Antibody Fv variants against a CdiI immunity protein

The target is a CdiI immunity protein domain-containing protein from Pseudomonadota.

Target sequence: MDLIFTKDFFQSGSNRFGVLFHESSGYENFGWLADFLMDDGGVGVKHLLEMSETLLKEILEEVPNGSEVEQYREHFGVIVGKEMTKIDSLLTDEIVVVMPTEIVIKKLKECIEFIKNNYADEL

Starting Fv, numbered sequentially along each chain: VH: QVQLVQSGAEVKKPGSSVKVSCKASGYTFDFDSINWVRQAPGQGLEYLGIILPSEDLKNYNEKFKGRVTITADKSTSTAYMELSSLRSEDTAVYYCARLDYGYSPDGDNPDVWGQGTMVTVSS VL: DVVMTQSPLSLPVTLGQPASISCRSSQSIPNKSGIVGLYWFQQRPGQSPRRLIYQASYRDSGVPDRFSGSGSGTDFTLKISRVEAEDVGVYYCMQNWRKTTTFGQGTKLEIK

This is the structural model for those sequences.
């Protein structure tokens, strides 16, 4: 697994939150998940954390009951089903990747914990 | 600081084309979208289209499909808008703008507008 | 296309009094668990536009708290609790849903 969360997106010491796709066998489509996870649609990590926690809560509450959960950010969206999740490009109105929901949940949790652990003074 | 600087005013004949440049500085160009908006004299704002340079994702206002082309050059941090088959009603100030929040952990990512480029279409 | 209709188009207001601007969309604007693609802009005379409100209800940094946005679905509102002289200008709503992005026609706010 090869998403990397960082405070130094593109520049050491920047304090800029980012999600990088790091090289990994068999996971060519993780770049789209990275794009969604860092799509803050707002003004930074506080708002991004709020959206991410809301999404996770809805997934855990609704998806086991057979409902799909959707979240739309500024450029990307997600449609979470019981087994598979679609990443949606809002600019082109296309599904750009379909991947296991289990992976999406795992990386969403990791993203939330990274923001909480590394940006506590901004929350 | 963060700036979008546009190319200078142009006077064009009907039927010709215009290409307006928009050079970004003070932020990481690749991951924030550039929007193009125009305003005819005394009129309201009209949306033309958008580009997200990192993924080369584009969308155009349907009214202008076939006449508008939006591109980005990541190596020079410059976006371009070209409008072809010009008509007198295309006379307007053309703006580029960063309207999204990108990947900033600081949370304060205000909109940034270029200074505007007056394009006059006259016979 | 999603048509955004603003009301009123001209809004004379007495200094210190509240103002309210309506924006109605021809189609419902989704708000699925995060972002409502509805924005408010101010354009002061002779200036480039400036965003005031993003995601229907969040103020941009540096925007006074007398500005507030609200609404969902097809009906959205920008309110100014106490109008000041510096608030003169034209106000636009903008929707941004999928492949469509459109502005309202603008509301000109004037001090009477």
């Amino acid at each position: 697994m090869d998403l990397i969360f960082t405070k130094d997106f593109f520049q050491s010491g920047s304090n800029r939150f980012g999600v990088l796709f790091h090289e990994s066998s068999g996971y060519e489509n993780f770049g789209w998940l990275a794009d969604f996870l860092m799509d803050d649609g707002g003004v930074g990590v506080k708002h991004l954390l709020e959206m991410s926690e809301t999404l996770l809560k809805e997934i855990l509450e609704e998806v086991p009951n057979g409902s799909e959960v959707e979240q739309y950010r500024e450029h990307f969206g997600v449609i979470v089903g019981k087994e598979m999740t679609k990443i949606d490009s809002l600019l082109t109105d296309e599904i750009v990747v379909v991947m296991p929901t289990e992976i999406v949940i795992k990386k969403l949790k990791e993203c939330i914990e990274f923001i909480k652990n590394n940006y506590a003074d901004e929350l | 600081q963060v700036q979008l600087v546009q190319s200078g005013a142009e006077v064009k004949k009907p039927g010709s084309s215009v290409k307006v440049s928009c050079k970004a500085s003070g932020y990481t160009f690749d991951f924030d979208s550039i929007n193009w908006v125009r305003q005819a004299p005394g009129q309201g704002l009209e949306y033309l289209g958008i580009i997200l340079p990192s993924e080369d994702l584009k969308n155009y206002n349907e009214k202008f499909k076939g006449r508008v082309t939006i591109t980005a050059d990541k190596s020079t941090s410059t976006a371009y808008m070209e409008l072809s088959s010009l008509r007198s009603e295309d006379t307007a100030v053309y703006y580029c703008a960063r309207l999204d929040y990108g990947y900033s952990p600081d949370g304060d990512n205000p909109d940034v507008w270029g200074q505007g480029t007056m394009v006059t279409v006259s016979s | 296309d999603v048509v955004m209709t603003q009301s009123p188009l001209s809004l004379p207001v007495t200094l210190g009094q509240p103002a309210s601007i309506s924006c109605r969309s021809s189609q419902s604007i989704p708000n699925k668990s995060g972002i409502v693609g509805l924005y408010w802009f101010q354009q002061r005379p002779g200036q480039s536009p400036r965003r005031l409100i993003y995601q229907a209800s969040y103020r941009d940094s540096g925007v006074p708290d007398r500005f507030s946005g609200s609404g969902s679905g097809t009906d959205f509102t920008l309110k100014i609790s106490r109008v000041e002289a510096e608030d003169v200008g034209v106000y636009y709503c903008m929707q941004n849903w999928r492949k469509t992005t459109t502005f309202g026609q603008g509301t000109k706010l004037e001090i009477k």

All structures and binding outcomes here come from computational prediction, not measurement.

Trial 1. On the matter of tyrosine in place of heavy-chain Phe31, threonine in place of heavy-chain Asp106, asparagine in place of light-chain Gln55 and isoleucine in place of light-chain Trp97, predicted binding suffers. In the starting design, Phe31 rests against target Phe9 and Phe10, Asp106 lies near the like-charged target Glu122, Gln55 hydrogen-bonds to the target Gly41 backbone, and Trp97 meets target Tyr72. The variant cannot be placed reliably, and no single mutation can be blamed. The starting design remains the current lead.

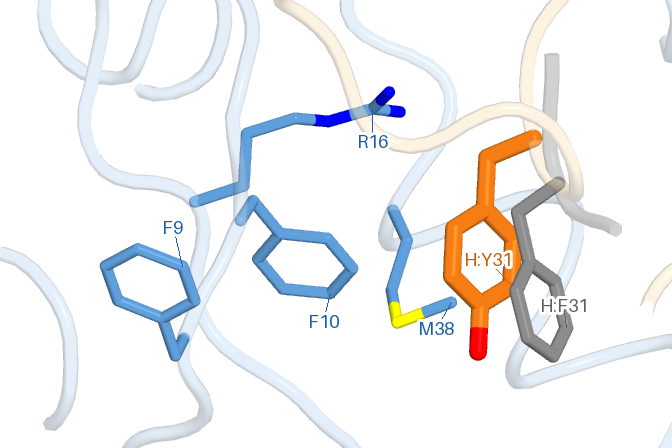
Tyrosine (orange) in place of heavy-chain Phe31 (gray), with target Phe9, Phe10, Arg16 and Met38 (blue). Here and below, any dashes link polar atoms that lie close in one sampled model; a bond that most other predictions lack is treated as absent in the text.

Trial 2. Combining tryptophan in place of both heavy-chain Tyr101 and Asn109, threonine in place of light-chain Tyr58 and methionine in place of light-chain Lys99 appears detrimental to predicted binding. Beforehand, Tyr101 covers target Gly42 and Val43, Asn109 grazes that valine, Tyr58 meets target His47, and Lys99 lies against target Thr92 and Asp93. Two tryptophans might crowd this glycine-rich target loop, but the modeled complex is too uncertain to tell.

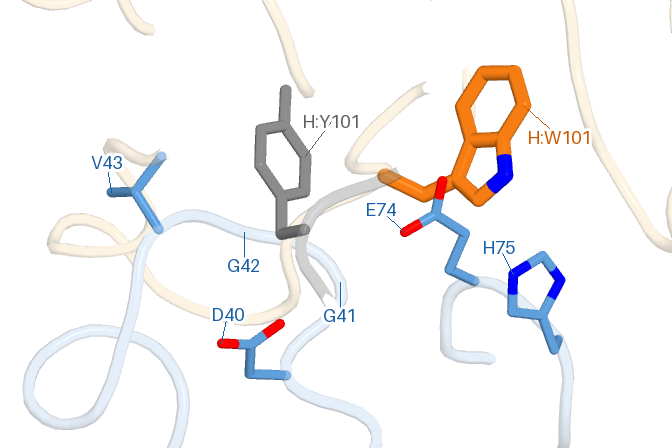
Tryptophan in place of heavy-chain Tyr101, overlaid on the earlier pose near target Gly42 and Val43.

Trial 3. When phenylalanine in place of heavy-chain Leu57 is modeled, the complex is destabilized. This CDR-H2 leucine nestles among target Trp32, Phe76, Leu91 and Thr92. No dependable pose emerges for the variant; a rigid ring may fit this largely hydrophobic patch poorly.

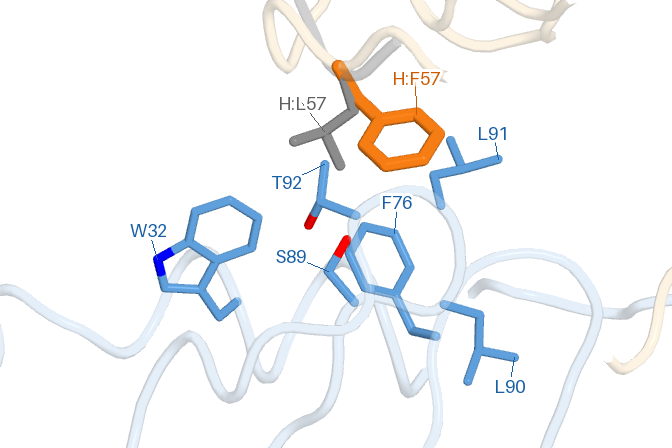
Phenylalanine in place of heavy-chain Leu57, overlaid on the earlier pose near target Trp32, Phe76 and Leu91.

Trial 4. If phenylalanine is put in place of heavy-chain Asn59, the Fv is expected to bind worse. The CDR-H2 asparagine only brushes target Leu91. A ring could in principle extend that contact, but the variant's placement is uncertain and the loss goes unexplained.

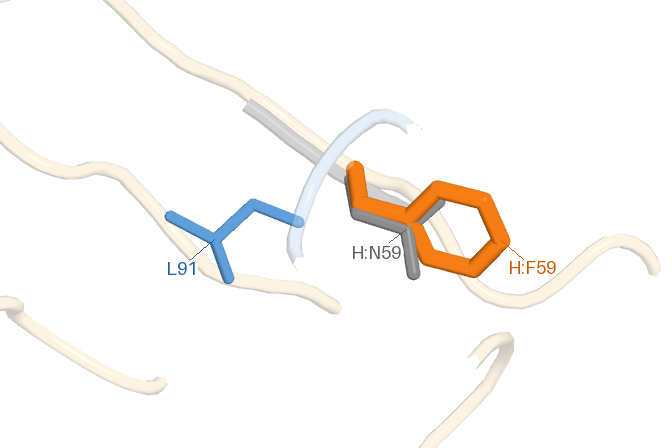
Phenylalanine in place of heavy-chain Asn59, overlaid on the earlier pose near target Leu91.

Trial 5. With threonine in place of heavy-chain Asp100, the predicted hold on the target tightens greatly. The CDR-H3 aspartate hydrogen-bonds to target His75 but presses its negative charge close to target Glu74. Neutral threonine hydrogen-bonds to Glu74 instead, so relief of repulsion probably explains the gain. Among other shifts, heavy-chain Asn109 gains a hydrogen bond to the target Gly42 backbone, while heavy-chain Tyr103 leaves target Met38. This variant becomes the current lead.

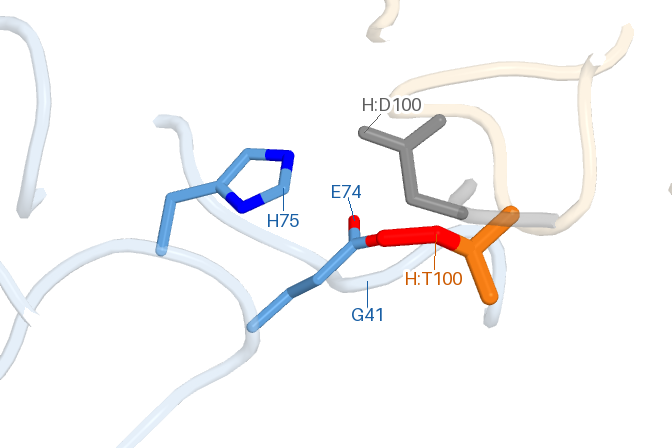
Threonine in place of heavy-chain Asp100, with target Gly41, Glu74 and His75.

Trial 6. Predicted affinity with tyrosine in place of heavy-chain Gly102: about the same. The CDR-H3 glycine scarcely reaches target Asp40 and Gly42, whereas tyrosine hydrogen-bonds to target Asp35 and lies against Met38, Asp39, His75 and Phe76. The contacts do not explain why this brings no clear benefit, and the mutation is not kept.

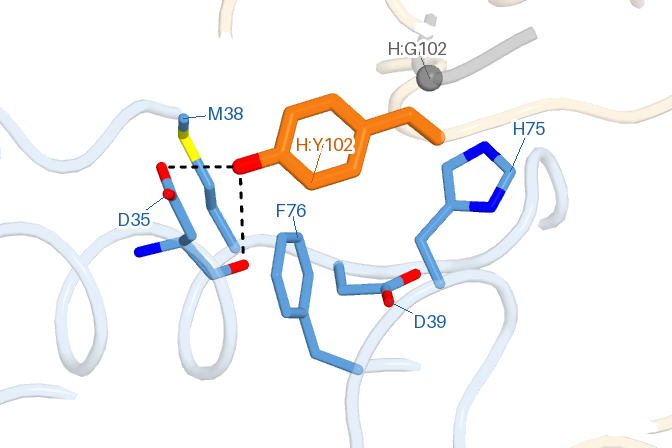
Tyrosine in place of heavy-chain Gly102, with the old binder overlaid on the new pose near target Asp35, Met38 and Phe76.

Trial 7. On the matter of four heavy-chain mutations, proline in place of Thr28, histidine in place of Thr100, arginine in place of Tyr101 and tyrosine in place of Gly102, predicted binding improves. Pro28 in CDR-H1 preserves the contact with target Phe10, and His100 preserves the hydrogen bond to target Glu74. Where their predecessors only skim the surface, Arg101 and Tyr102 form backbone-to-backbone hydrogen bonds with target Gly42 and Asp40, respectively. Tyr102 also settles against target Met38, Asp39, Glu74, His75 and Phe76. Backbone pairing and a positive charge may suit this acidic region, but no mutation can be credited alone. All four carry forward into the current lead.

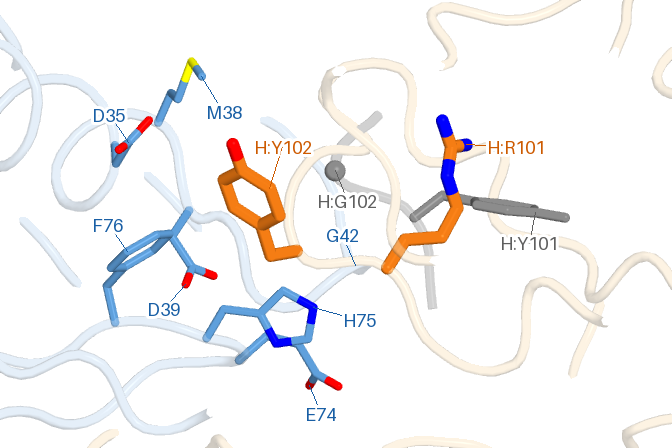
Arginine in place of heavy-chain Tyr101 and tyrosine in place of heavy-chain Gly102, with target Met38, Asp39, Gly42 and Glu74.

Trial 8. Lysine in place of heavy-chain Leu57 appears severely detrimental to predicted binding. Lysine still reaches target Trp32 and Thr92 but gives up Phe76 and Leu91, and heavy-chain Leu52 also loses target Phe76. A charged side chain is probably a poor substitute in this hydrophobic cluster.

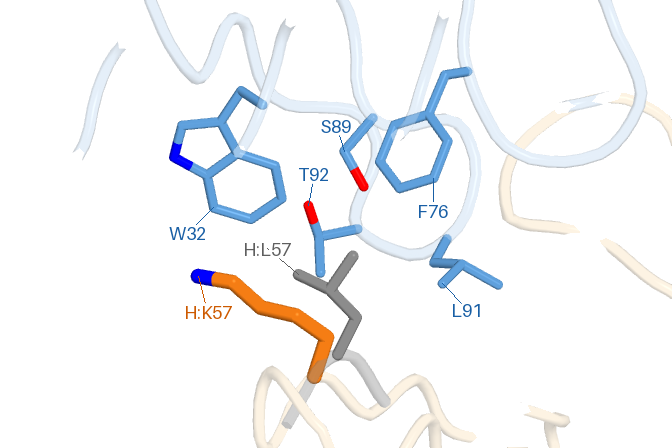
Lysine in place of heavy-chain Leu57, with target Trp32, Phe76, Leu91 and Thr92.

Trial 9. When lysine in place of heavy-chain Tyr102, threonine in place of heavy-chain Asn109, leucine in place of light-chain Tyr54 and isoleucine in place of light-chain Arg98 are modeled, the complex is greatly destabilized. In the current lead, Tyr102 makes broad contact, Asn109 bonds to the target Gly42 backbone, and framework Tyr54 skims target Gly42 and Val43. Arg98 in CDR-L3 forms salt bridges with target Asp88 and Asp93, which isoleucine cannot do. Without a trustworthy pose, each mutation's share of the loss is unknown.

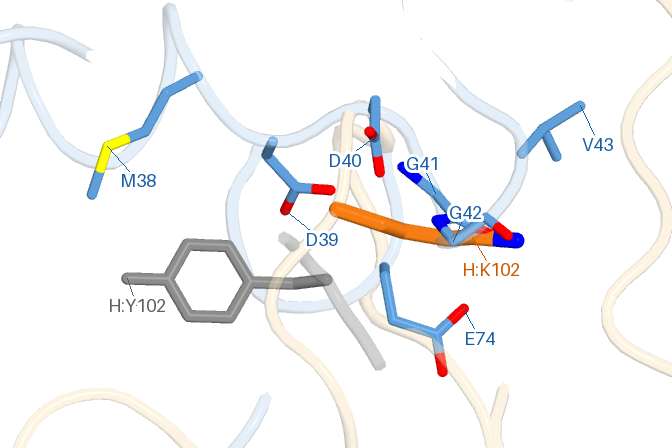
Lysine in place of heavy-chain Tyr102, overlaid on the earlier pose near target Met38, Asp39, Asp40 and Glu74.

Trial 10. If glutamine is put in place of heavy-chain Pro105, the Fv is expected to bind worse. This CDR-H3 proline sits against target Arg16 and Phe17 and shares a backbone hydrogen bond with target Val45. Glutamine retains only the Arg16 contact, suggesting that proline's rigidity helps position the loop.

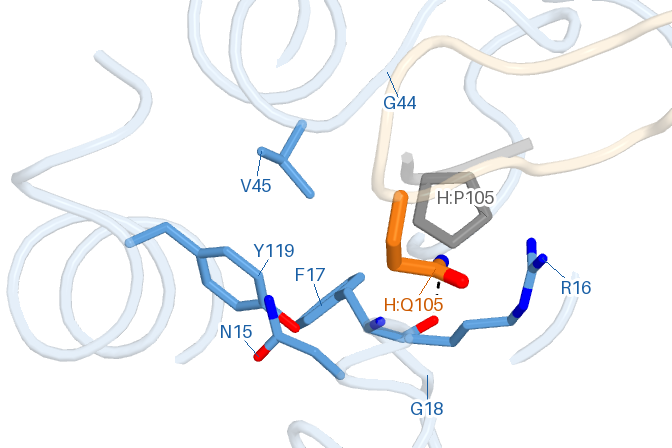
Glutamine in place of heavy-chain Pro105, with target Arg16, Phe17 and Val45.

Trial 11. With isoleucine in place of heavy-chain Leu57, the predicted hold on the target loosens. Contacts with target Leu91 and Thr92 survive, but those with Trp32 and Phe76 disappear. The two side chains are similarly hydrophobic and branch differently, so shape seems to matter here.

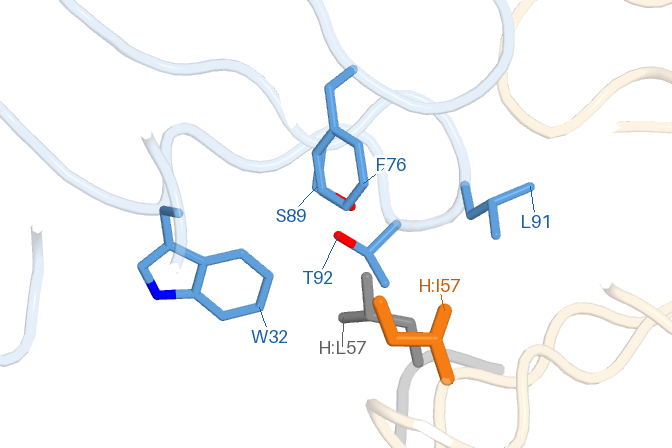
Isoleucine in place of heavy-chain Leu57, with target Trp32, Phe76, Leu91 and Thr92.

Trial 12. Predicted affinity with tryptophan in place of each of heavy-chain Ile50, heavy-chain Tyr102 and light-chain Tyr54, plus glutamine in place of light-chain Arg98: sharply reduced. The mutations affect Ile50's contact with target Leu91, the broad footprint of Tyr102, the peripheral Tyr54 and the salt bridges of Arg98. Added bulk and lost charge are both plausible causes, but the variant has no reliable pose to inspect.

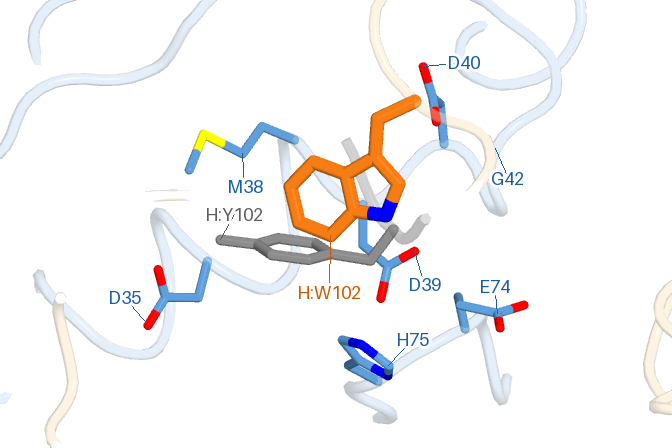
Tryptophan in place of heavy-chain Tyr102, overlaid on the earlier pose near target Met38, Asp39, Glu74 and His75.

Trial 13. On the matter of arginine in place of heavy-chain Glu55, predicted binding is essentially unaffected. The CDR-H2 glutamate touches target Trp32 and the like-charged Asp35. Arginine keeps the Trp32 contact, forms a salt bridge with Asp35 and hydrogen-bonds to the target Gly31 backbone. These favorable-looking contacts leave the flat result unexplained, and Glu55 stays.

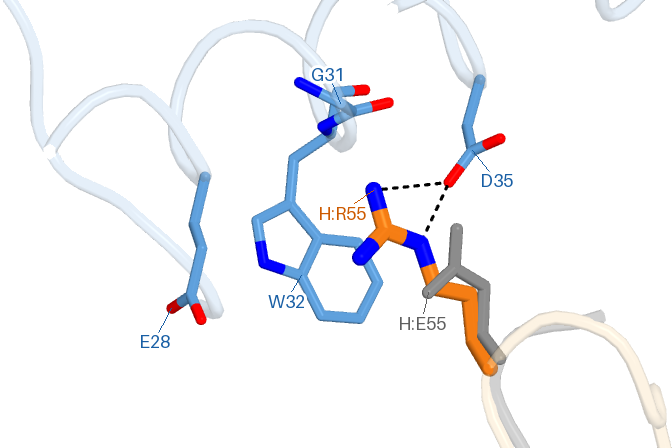
Arginine in place of heavy-chain Glu55, with target Gly31, Trp32 and Asp35.

Trial 14. Tryptophan in place of heavy-chain Asn59 appears strongly detrimental to predicted binding. Like asparagine, it hardly reaches target Leu91. Elsewhere, light-chain Ile35 gains a backbone hydrogen bond with target Tyr72, and light-chain Ser33 loses its packing against target Gln71. These small shifts do not account for so large a drop.

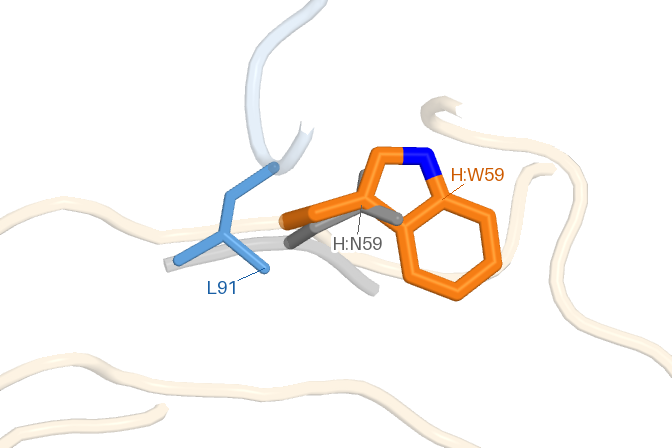
Tryptophan in place of heavy-chain Asn59, with target Leu91.

Trial 15. When isoleucine in place of heavy-chain Leu57, threonine in place of heavy-chain His100, phenylalanine in place of heavy-chain Tyr102 and glycine in place of light-chain Asn96 are modeled, the complex is destabilized. Ile57 keeps only target Trp32 and Leu91, and Thr100 hydrogen-bonds to target His75 instead of Glu74. Phe102 merely grazes target Met38, while position 96 stays marginal to target Glu74. The tyrosine hydroxyl may matter, but Ile57 is already unfavorable by itself.

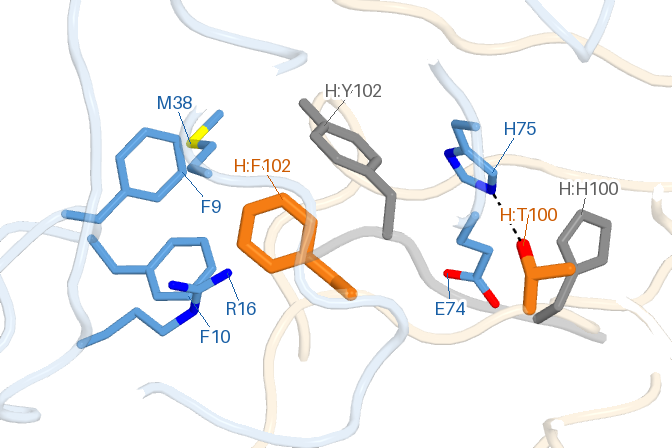
Phenylalanine in place of heavy-chain Tyr102 and threonine in place of heavy-chain His100, with the old binder overlaid on the new pose near target Met38, Glu74 and His75.

Trial 16. If leucine is put in place of heavy-chain Glu55, the Fv is expected to bind worse. Leucine removes the like-charge pairing with target Asp35 and touches target Tyr27, Trp32 and Phe76. The contacts offer no clear reason for the loss, though the position may prefer a polar side chain.

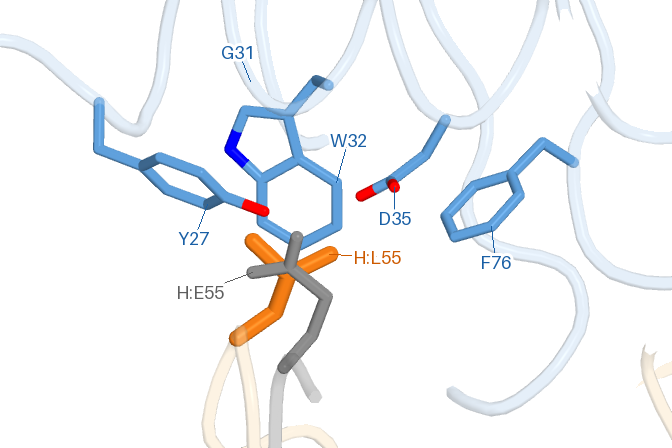
Leucine in place of heavy-chain Glu55, with target Tyr27, Trp32, Asp35 and Phe76.

Trial 17. With isoleucine in place of heavy-chain Leu52, phenylalanine in place of heavy-chain Leu57, leucine in place of heavy-chain Arg101 and threonine in place of light-chain Lys99, the predicted hold loosens greatly. In the current lead, both leucines meet target Phe76 and Leu91, while Arg101 and Lys99 pair with the backbones of target Gly42 and Leu90, respectively. The variant's pose is unresolved. Phe57, unfavorable alone in trial 3, probably contributes.

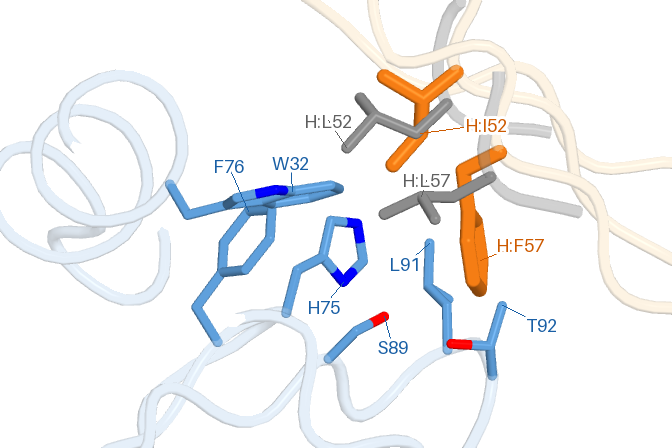
Phenylalanine in place of heavy-chain Leu57 and isoleucine in place of heavy-chain Leu52, overlaid on the earlier pose near target Trp32, Phe76 and Leu91.

The best design overall is the trial 7 variant, with heavy-chain Pro28, His100, Arg101 and Tyr102. It is predicted to bind far better than the start, through a confidently modeled interface.

Final sequence: VH: QVQLVQSGAEVKKPGSSVKVSCKASGYPFDFDSINWVRQAPGQGLEYLGIILPSEDLKNYNEKFKGRVTITADKSTSTAYMELSSLRSEDTAVYYCARLHRYYSPDGDNPDVWGQGTMVTVSS VL: DVVMTQSPLSLPVTLGQPASISCRSSQSIPNKSGIVGLYWFQQRPGQSPRRLIYQASYRDSGVPDRFSGSGSGTDFTLKISRVEAEDVGVYYCMQNWRKTTTFGQGTKLEIK

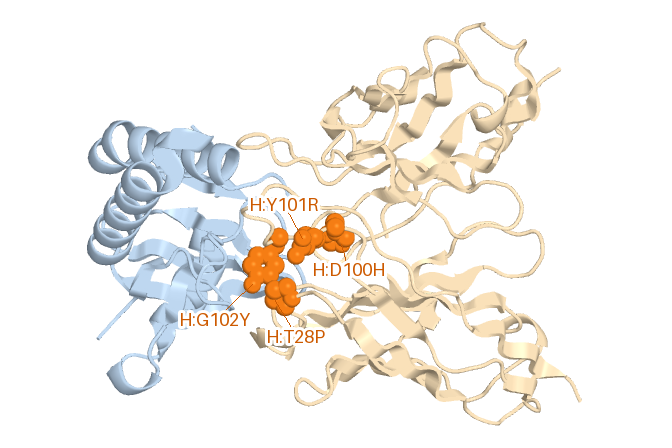
The whole final complex, with the target pale blue, the binder pale orange and side chains that differ from the start as orange spheres.

The predictions most clearly favor a non-acidic hydrogen-bonding residue, threonine or histidine, at heavy-chain position 100 beside target Glu74. Further along CDR-H3, they favor backbone pairing along target Asp40 to Val45, with proline at 105. Heavy-chain Arg101 and Tyr102 are supported only as part of a combination. The hydrophobic patch of target Trp32, Phe76 and Leu91 prefers leucine at heavy-chain 57, alongside Ile50 and Leu52. The best model also sets heavy-chain Phe31 against target Phe9 and Phe10, light-chain Trp97 against target Tyr72, and light-chain Arg98 against target Asp88 and Asp93, although these aromatic and charged contacts are never tested singly.

On the heavy chain, the predictions disfavor aspartate at 100, glutamine at 105, large aromatics at 59, leucine at 55, and phenylalanine, isoleucine or lysine at 57. Extra contacts alone do not ensure better predicted binding.